# Minibinder substitutions against a PH domain-containing protein

The target was a PH domain-containing protein from *Aphanomyces astaci*, possibly a single domain of it.

Target sequence: MSSDDEDNVGTPANILADEATDSYEVLYEGMVKRKKSCQLRIYADGVLVDIGMEREYTLLDVTDWQIDRKKIKDAALADAGLRVDCRGNEDRVVTLWLVLPSEQERHKWKVYLLAGLHPNSKEGQRVRRMVAQVL

Starting binder: LSWFELLAEFLRLYETIKELRRRGASMKEIRAAMRAFRKRYIDEFKKVMPEPLEGYNEEEKEEEMDEEELNKLYEKKIKIMERIFEGVEEEQ

The two are predicted to dock like this:
């Protein structure tokens, strides 16, 4: 009986200790779909790692993306999208277009990515102020 | 609790609100859920938030509001949650 599905939600870290020496707390790691499945890891300091590509990004912003089904024809009807703006190597801005298997998964990933925004960044502070307005 | 854990609970509240609305629950029930969340987590949020915000005294103000005023207030709060989690911009 497989039990892997439920361990990705709200779990602190899914990655074992042989990662590079980590001065940052890992918030979450899981699989998303871009062109194909890729493994992303989110650190508490706003670093996003594409593990399969061995690339690091600095998170800049996360917004909902309404999947353009004219361009992404193999997206299922239940799929939901996220746009992730990042800073990559050489300070280049990179946009990651994530396709997630449901709106529930999109909300979970959005929380992980929003929580990963650096607390001193403009975006991280904006999210905190918006939450405070609801409280 | 960490900022991540608090934000995850905040998302759970938002999903609860959407389900309550889908079932046709009253704004009174929705407000009660939001107030329960605040009561449970407000002290933890204060530890990770910027300096005190004026909204922390809202319970005293809410006791003076009628139902129409309360509904407007909580609809505004729900719209903010929508902007956080769904990215909808309210341009008017």
């Amino acid at each position: 009986m497989s039990s892997d599905d439920e361990d990705n939600v709200g779990t602190p870290a899914n990655i074992l200790a042989d990662e590079a020496t980590d001065s940052y707390e890992v918030l979450y790691e899981g699989m998303v779909k871009r062109k194909k499945s890729c493994q992303l890891r989110i650190y508490a300091d706003g670093v996003l790692v594409d593990i399969g590509m061995e690339r690091e990004y600095t998170l800049l912003d996360v917004t909902d993306w309404q999947i353009d089904r004219k361009k992404i024809k193999d997206a299922a009807l239940a799929d939901a999208g996220l746009r992730v703006d990042c800073r990559g190597n050489e300070d280049r801005v990179v946009t990651l277009w994530l396709v997630l298997p449901s709106e529930q998964e999109r909300h979970k990933w959005k929380v992980y990515l929003l929580a990963g925004l650096h607390p001193n960044s403009k975006e991280g502070q904006r999210v905190r102020r918006m939450v405070a307005q609801v409280l | 609790l960490s900022w991540f854990e608090l934000l995850a609970e905040f998302l759970r509240l938002y999903e609860t609100i959407k389900e309550l609305r889908r079932r046709g629950a009253s704004m009174k029930e929705i407000r009660a859920a939001m107030r329960a969340f605040r009561k449970r987590y407000i002290d933890e949020f204060k530890k990770v938030m910027p300096e005190p915000l004026e909204g922390y005294n809202e319970e005293e103000k809410e006791e003076e509001m009628d139902e129409e005023e309360l509904n407007k207030l909580y609809e505004k709060k729900i719209k903010i949650m929508e902007r956080i989690f769904e990215g909808v911009e309210e341009e008017q």

Every structure and binding outcome here was predicted computationally; nothing was measured.

## Helices 1, 2 and 4 of the binder

The first variant, p.Phe4Arg/p.Gly87Glu, was a poorer predicted binder than the starting design, which remained the incumbent, the design to beat. Binder Phe4, in helix 1, had rested against target Leu27, Tyr112 and Ala115, while loop residue Gly87 grazed target Asp64 and Lys110. The variant could not be placed reliably, so neither substitution could be singled out.

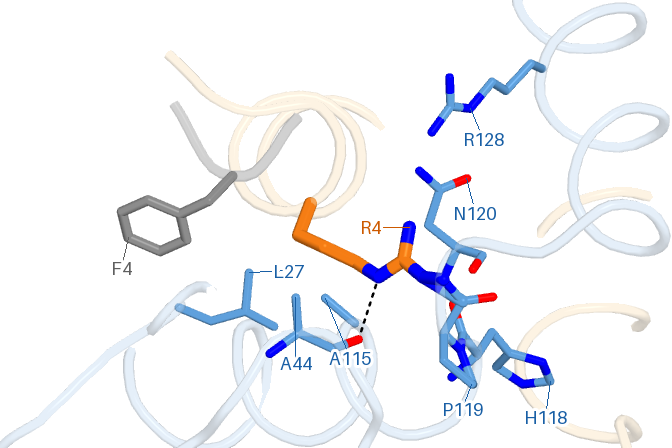
The p.Phe4Arg site, with the old side chain gray, the new one orange and target residues, including Leu27, Ala44 and Ala115, blue. Only one of the repeated predictions is pictured each time, with dashes for its possible hydrogen bonds; the text goes by what most predictions agree on, which may be fewer bonds.

With p.Lys79Arg, in helix 4, predicted binding was essentially unchanged and the incumbent stayed. Neither side chain made lasting contact with the target, and both are positively charged. Binder Trp3 lost its contact with target Ala115, and binder Arg38 its packing against target Leu135, at no evident cost.

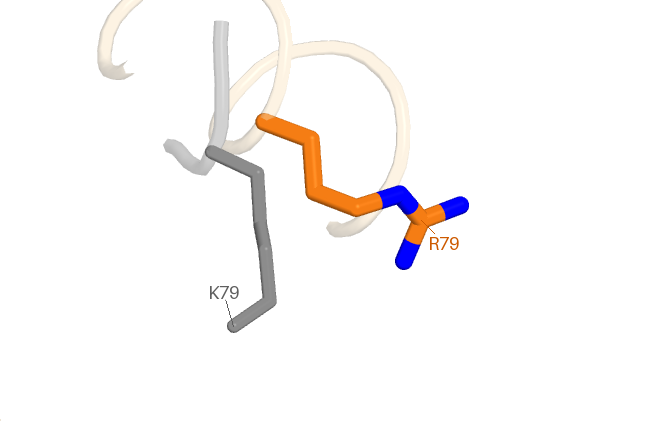
The p.Lys79Arg site, with no target residue near enough to draw.

In helix 2, p.Phe37Trp/p.Arg38Phe gave a comparable predicted binder and was not retained. Binder Trp37 only brushed target Leu135, against which Phe37 had packed. Phe38 gave up the arginine's hydrogen bond to the Leu135 backbone but lay against both target Val134 and Leu135. Nonpolar gains may have offset the losses.

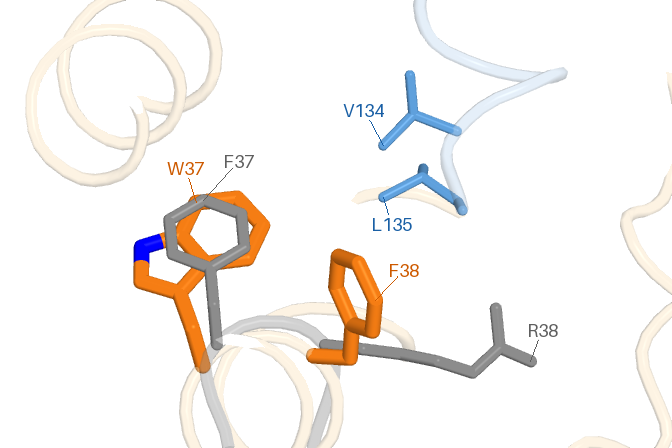
Substitutions p.Phe37Trp/p.Arg38Phe beside target Val134 and Leu135.

The helix 1 substitution p.Ala8Ile produced a better predicted binder, which became the incumbent. Alanine had scarcely reached target Val111, whereas isoleucine met both Val111 and Tyr112. The larger hydrocarbon side chain probably covered nonpolar surface that a methyl group left open.

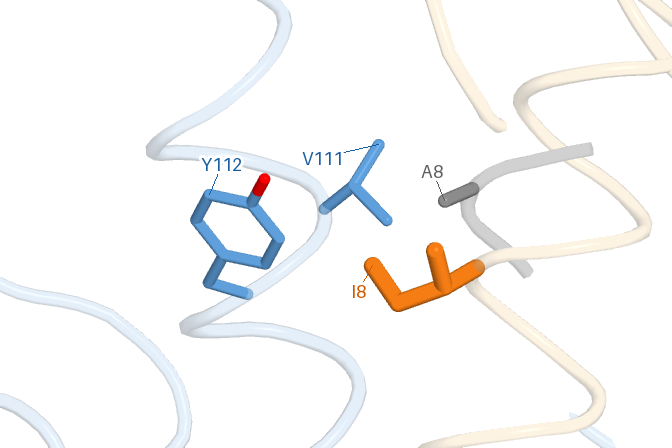
Substitution p.Ala8Ile beside target Val111 and Tyr112.

Combining p.Phe4Tyr/p.Phe10Trp/p.Lys77Ile made a much poorer predicted binder. In the incumbent, Phe4 lay against target Leu27, Tyr112 and Ala115, Phe10 in the same helix against target Val131 and Val134, and Lys77 in helix 4 hydrogen-bonded to the Val134 backbone. Isoleucine's side chain cannot make that bond, and the larger rings may have fitted badly, but no dependable complex emerged to test either idea.

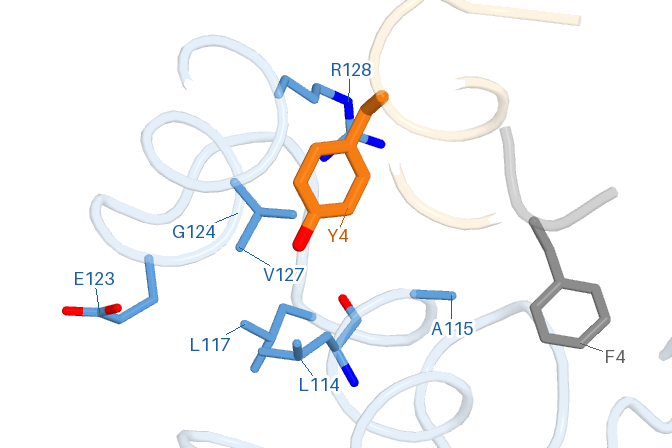
Substitution p.Phe4Tyr, laid onto the earlier design's pose, near target Leu114, Ala115 and Arg128.

Variant p.Arg38Leu/p.Phe45His, in helix 2, was also a far poorer predicted binder. Binder Arg38 had hydrogen-bonded to the backbone of target Leu135, and Phe45 had covered target Val131 and Leu135. The variant's placement was uncertain. Losing that bond while putting polar histidine against a nonpolar patch was a plausible cause.

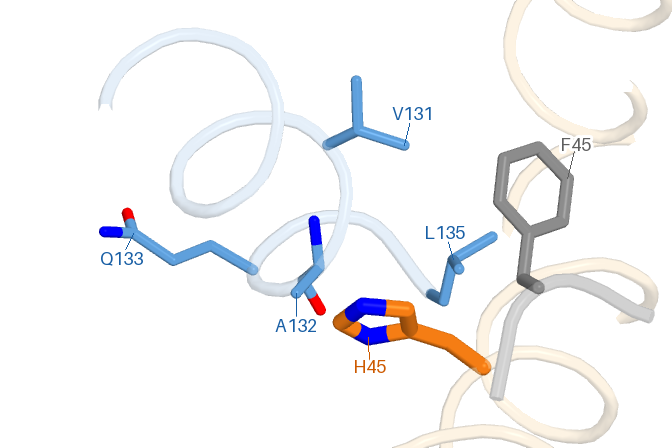
Substitution p.Phe45His, laid onto the earlier design's pose, near target Val131, Ala132 and Leu135.

## Helix 1 and the end of helix 4

Variant p.Phe4Arg/p.Ile8Leu/p.Glu86Asp was a better predicted binder, and all three substitutions were carried forward. Binder Arg4 lost target Leu27 but kept Tyr112 and Ala115, and Leu8 preserved the contacts with target Val111 and Tyr112. Asp86, in helix 4, stayed close to the like charge of target Glu103 but gained a hydrogen bond to target His107. That bond may have helped, although no substitution was isolated. Arginine at position 4 was evidently acceptable in this setting.

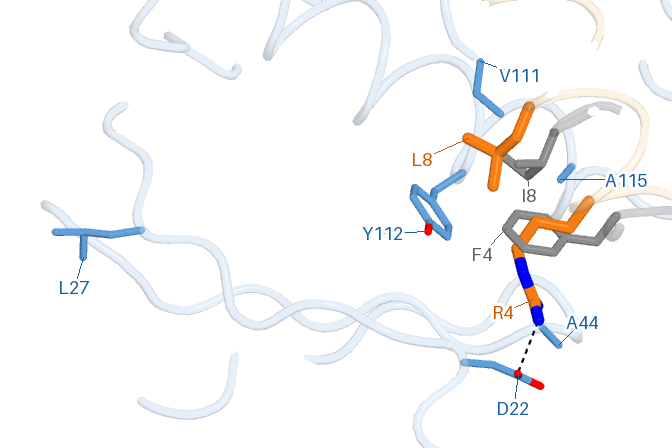
Substitutions p.Phe4Arg and p.Ile8Leu near target Leu27, Val111, Tyr112 and Ala115.

Next, p.Arg4Gln/p.Phe10Tyr/p.Asp86Pro yielded a much poorer predicted binder. Binder Gln4 left target Tyr112 and Ala115 for Leu27 and Ala44, hydrogen-bonding to the latter's backbone. Tyr10 still met target Val131 and Val134, but Pro86 lost the bond to target His107, and binder Leu8 parted from target Val111. Proline, which lacks a backbone amide hydrogen, may also have disturbed the end of helix 4.

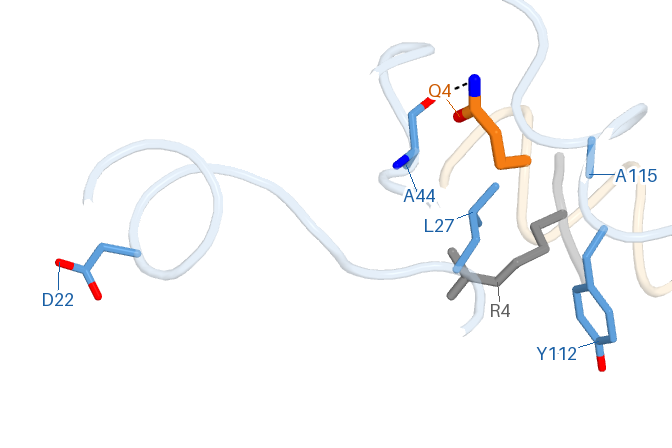
Substitution p.Arg4Gln near target Leu27, Ala44, Tyr112 and Ala115.

Substitution p.Leu8Trp gave neither a better nor a poorer predicted binder, so leucine stayed. Tryptophan kept target Val111 and Tyr112 and also reached Lys108, while binder Phe85 lost touch with Val111. The site apparently had room for a large ring but offered no net reward for it.

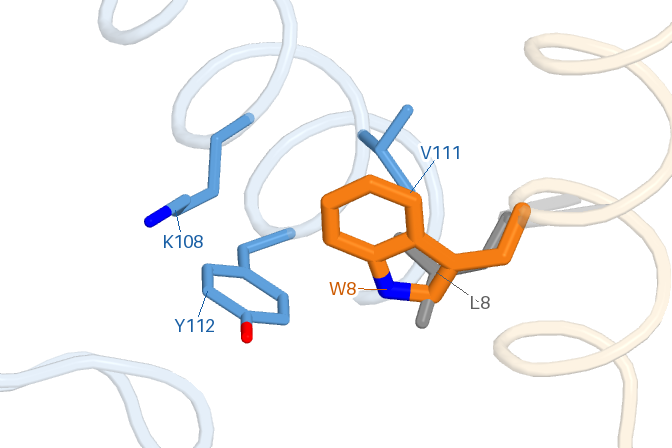
Substitution p.Leu8Trp beside target Lys108, Val111 and Tyr112.

From p.Leu7Tyr/p.Glu15Pro, both in helix 1, came a far poorer predicted binder. Binder Leu7 had nestled among target Val111, Leu114 and Ala115; tyrosine met Ala115 and Val127 instead. Glu15 had only skimmed target His107, and proline had no stable partner. The binder moved on the target, and its Arg4 and Leu8 lost contacts. A bulky ring, a helix-disrupting proline or both could have been responsible.

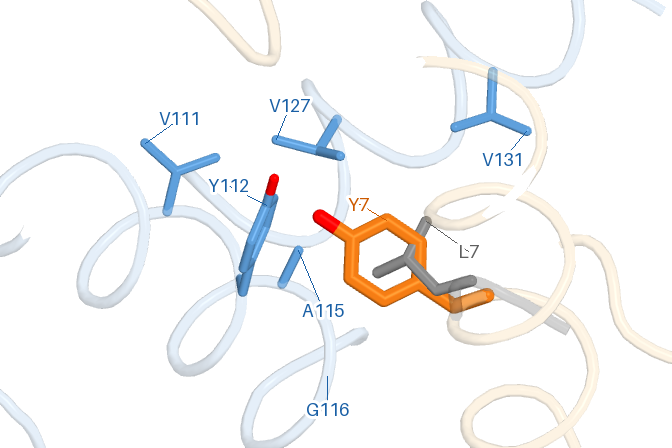
Substitution p.Leu7Tyr, with the old binder laid onto the new pose, near target Val111, Ala115 and Val127.

Variant p.Leu7Tyr/p.Phe37Leu was likewise a much poorer predicted binder. Binder Tyr7 now kept the leucine's partners and hydrogen-bonded to the backbone of target Val111, while Leu37 hardly reached target Leu135. In both Tyr7 variants, binder Arg4 lost target Tyr112 and binder Leu8 lost Val111. This suggested that tyrosine displaced its helix 1 neighbours, though it was never tested alone.

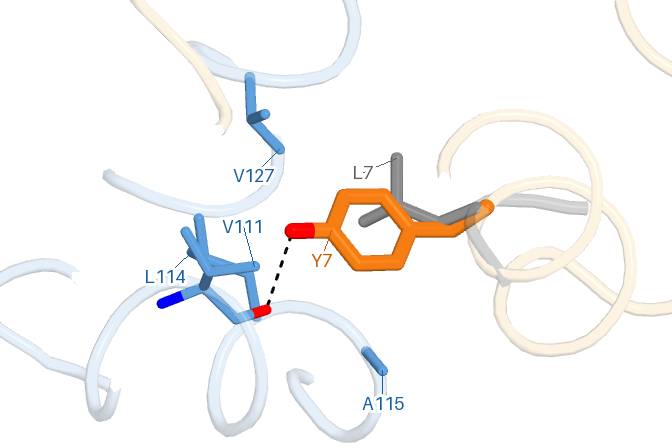
Substitution p.Leu7Tyr, with the old binder laid onto the new pose, among target Val111, Leu114, Ala115 and Val127.

On its own, p.Asp86Asn made a far poorer predicted binder. Asparagine removed the like-charge pairing with target Glu103 and still hydrogen-bonded to target His107, although binder Leu11 lost its contact with that histidine. These contacts did not explain so large a drop. The negative charge may have been useful near target Arg106 and Lys110.

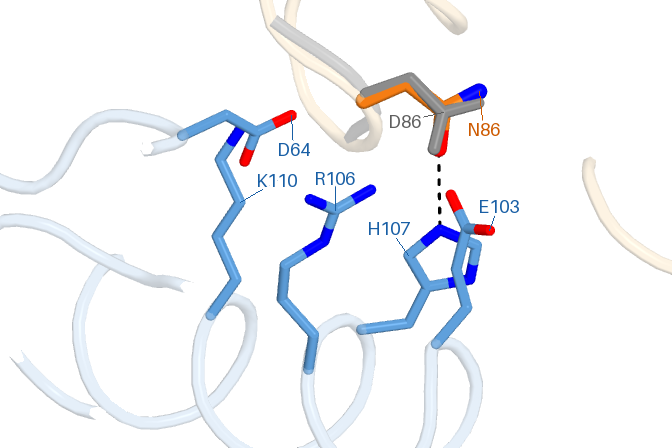
Substitution p.Asp86Asn near target Glu103, Arg106, His107 and Lys110.

## Helix 2 and the following loop

The helix 2 pair p.Met34Trp/p.Phe37Tyr resulted in a much poorer predicted binder. Binder Trp34 lay against target Val134 and hydrogen-bonded to its backbone, where methionine had been marginal. Tyr37, like tryptophan and leucine before it, loosened the contact with target Leu135. That loosening had been tolerated in the Trp37 variant, so the contacts left the size of this loss unexplained.

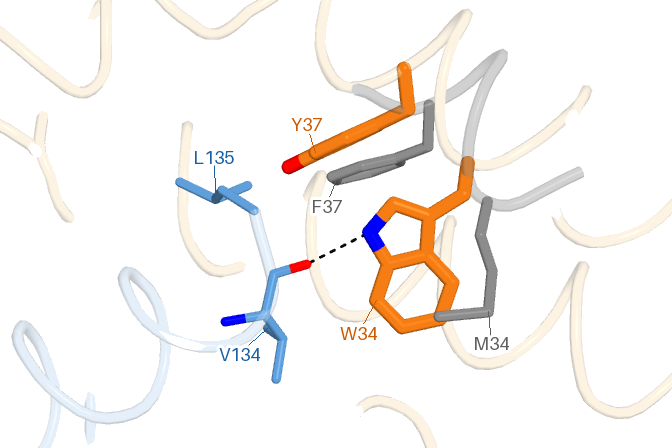
Substitutions p.Met34Trp/p.Phe37Tyr beside target Val134 and Leu135.

With p.Leu53Phe/p.Lys79Arg, the design became a better predicted binder and took over as the incumbent. In the binder's loop, Leu53 had touched target Ala132, and phenylalanine extended this contact to Leu135. Arg79 again had no lasting partner and had been neutral alone in an earlier design. The likelier source of the gain was therefore the ring's wider coverage of the target's nonpolar C-terminus.

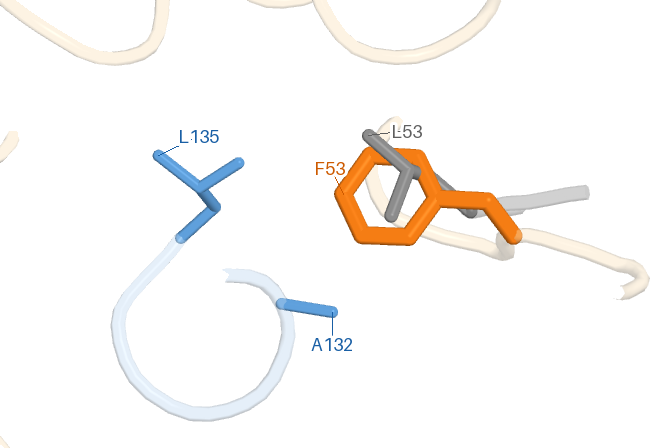
Substitution p.Leu53Phe beside target Ala132 and Leu135.

Variant p.Pro52Leu/p.Glu67Asp was a far poorer predicted binder. Neither original residue had a regular target partner, nor did Asp67 in helix 4. Loop residue Leu52 reached target Arg128, Arg129 and Ala132, but the binder settled differently: its Leu7 lost target Leu114, and its Leu8 and Leu11 lost target Val111. Proline may have held the loop in a useful shape.

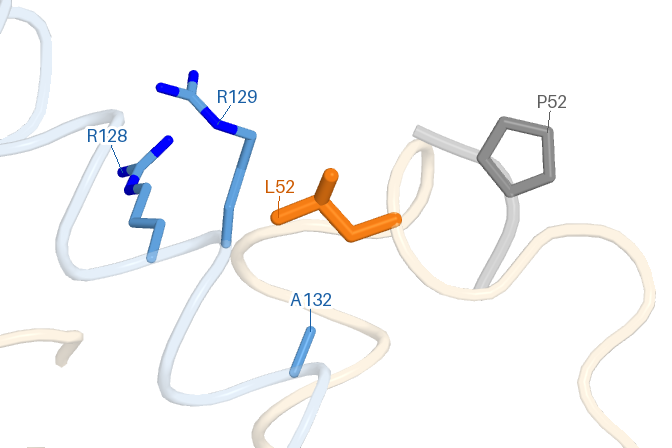
Substitution p.Pro52Leu, with the old binder laid onto the new pose, near target Arg128, Arg129 and Ala132.

## Contacts along the target's helices

A variant carrying p.Trp3Val/p.Arg38Val/p.Asp86Tyr proved a much poorer predicted binder. In helix 1, Trp3 had bridged target Ala115, Arg128 and Val131, whereas valine only grazed Arg128. Binder Val38 still touched target Leu135 but lost the hydrogen bond, and Tyr86 lost the bond to target His107. The binder changed position, probably because several separate anchors were weakened together.

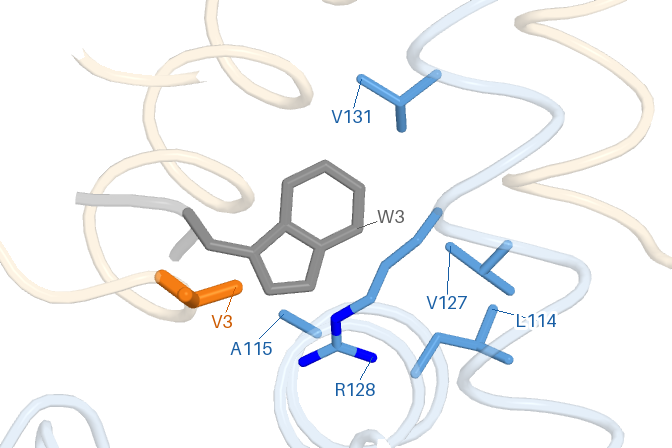
Substitution p.Trp3Val near target Ala115, Arg128 and Val131.

Variant p.Leu11Ala/p.Val48Tyr/p.Gly55Glu was a poorer predicted binder. Shortening Leu11 in helix 1 kept target Val111 but gave up His107, which binder Tyr14 and Glu15 engaged instead. Tyr48 in helix 2 preserved the backbone hydrogen bond to target Arg128, and position 55 in helix 3 stayed clear of the target. Binder Met49 lost target Arg128 and Val131, so reduced packing at either site may have mattered.

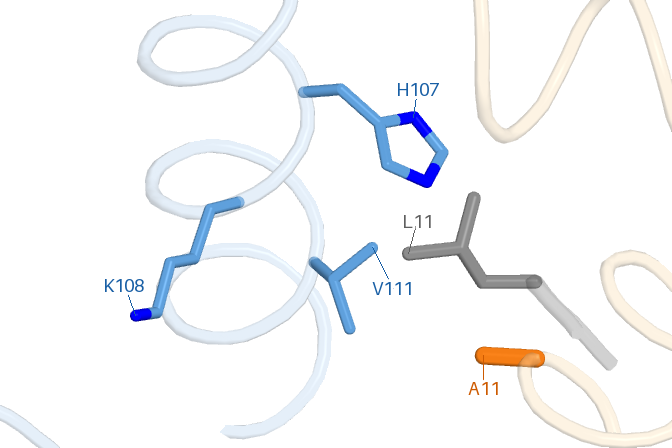
Substitution p.Leu11Ala near target His107, Lys108 and Val111.

Introducing p.Leu8Ile/p.Ile84Phe gave a far poorer predicted binder. Binder position 8 traded target Val111 for Tyr112. In helix 4, Phe84 kept the backbone bond to target Lys110 and the contact with Met130, but exchanged Val131 for Arg126 and Val127, and binder Ile80 lost Met130. Because Ile8 had been favourable earlier, a poorly fitting ring at position 84 was the stronger suspect.

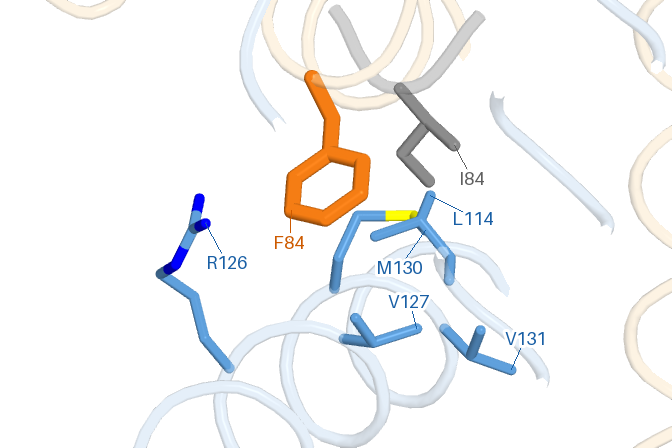
Substitution p.Ile84Phe near target Arg126, Val127, Met130 and Val131.

Variant p.Lys77Gln/p.Val88Ile was a poorer predicted binder, leaving the incumbent in place. Binder Lys77 had hydrogen-bonded to the backbones of target Gln133 and Val134; glutamine kept only the bond to Val134. Loop position 88 had no consistent contact either way, and binder Phe85 lost its backbone bond to target Arg106. Lysine's positive charge may better suit the carbonyl groups at the end of this target helix.

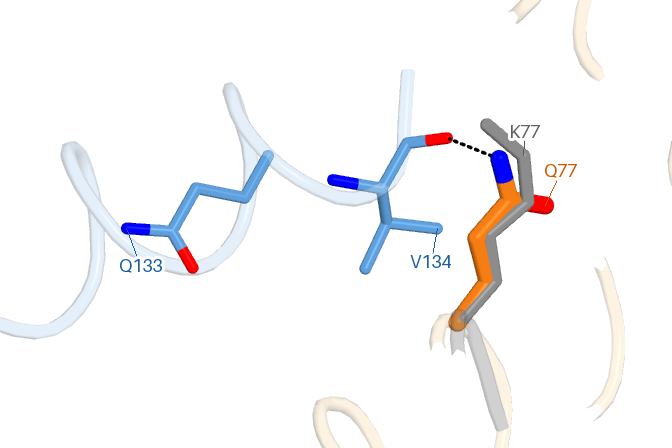
Substitution p.Lys77Gln, with the old binder laid onto the new pose, beside target Gln133 and Val134.

## The final complex

The best design overall carried p.Phe4Arg/p.Ala8Leu/p.Leu53Phe/p.Lys79Arg/p.Glu86Asp and was a far better predicted binder than the start. Its interface was modelled with confidence and included a salt bridge from binder Arg4 to target Asp18.

Final binder: LSWRELLLEFLRLYETIKELRRRGASMKEIRAAMRAFRKRYIDEFKKVMPEPFEGYNEEEKEEEMDEEELNKLYEKKIRIMERIFDGVEEEQ

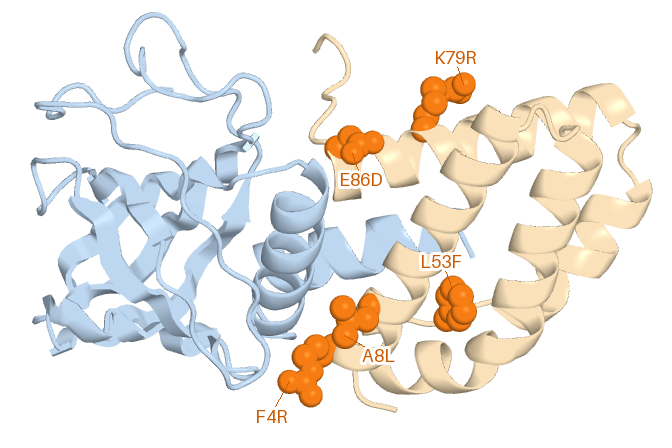
The final complex, with the target pale blue, the binder pale orange and side chains that differ from the start as orange spheres.

## What the target wants from a binder

The predictions favored close nonpolar coverage of two helical patches. At target Val111, Tyr112, Leu114 and Ala115, this meant leucine at binder positions 7 and 11 and a side chain larger than alanine at 8, with Trp3 bridging to the second patch. That patch, from target Met130 to Leu135, was covered by binder phenylalanines 10, 37, 45 and 53, together with Met49, Ile80 and Ile84.

Polar contacts completed the interface: binder Arg38 and Lys77 bonded to the target's C-terminal backbone, Asp86 to target His107, and Arg4 to target Asp18. The best-isolated evidence supported enlarging Ala8 and keeping aspartate rather than asparagine at 86.

The predictions disfavored variants with aromatic rings at binder positions 7 or 84, smaller residues at 3 or 11, histidine at 45, new helical prolines, or replacements for Pro52 or Lys77, although all were tested in combinations. Added contacts generally went unrewarded when established ones were lost, especially those with target Val111.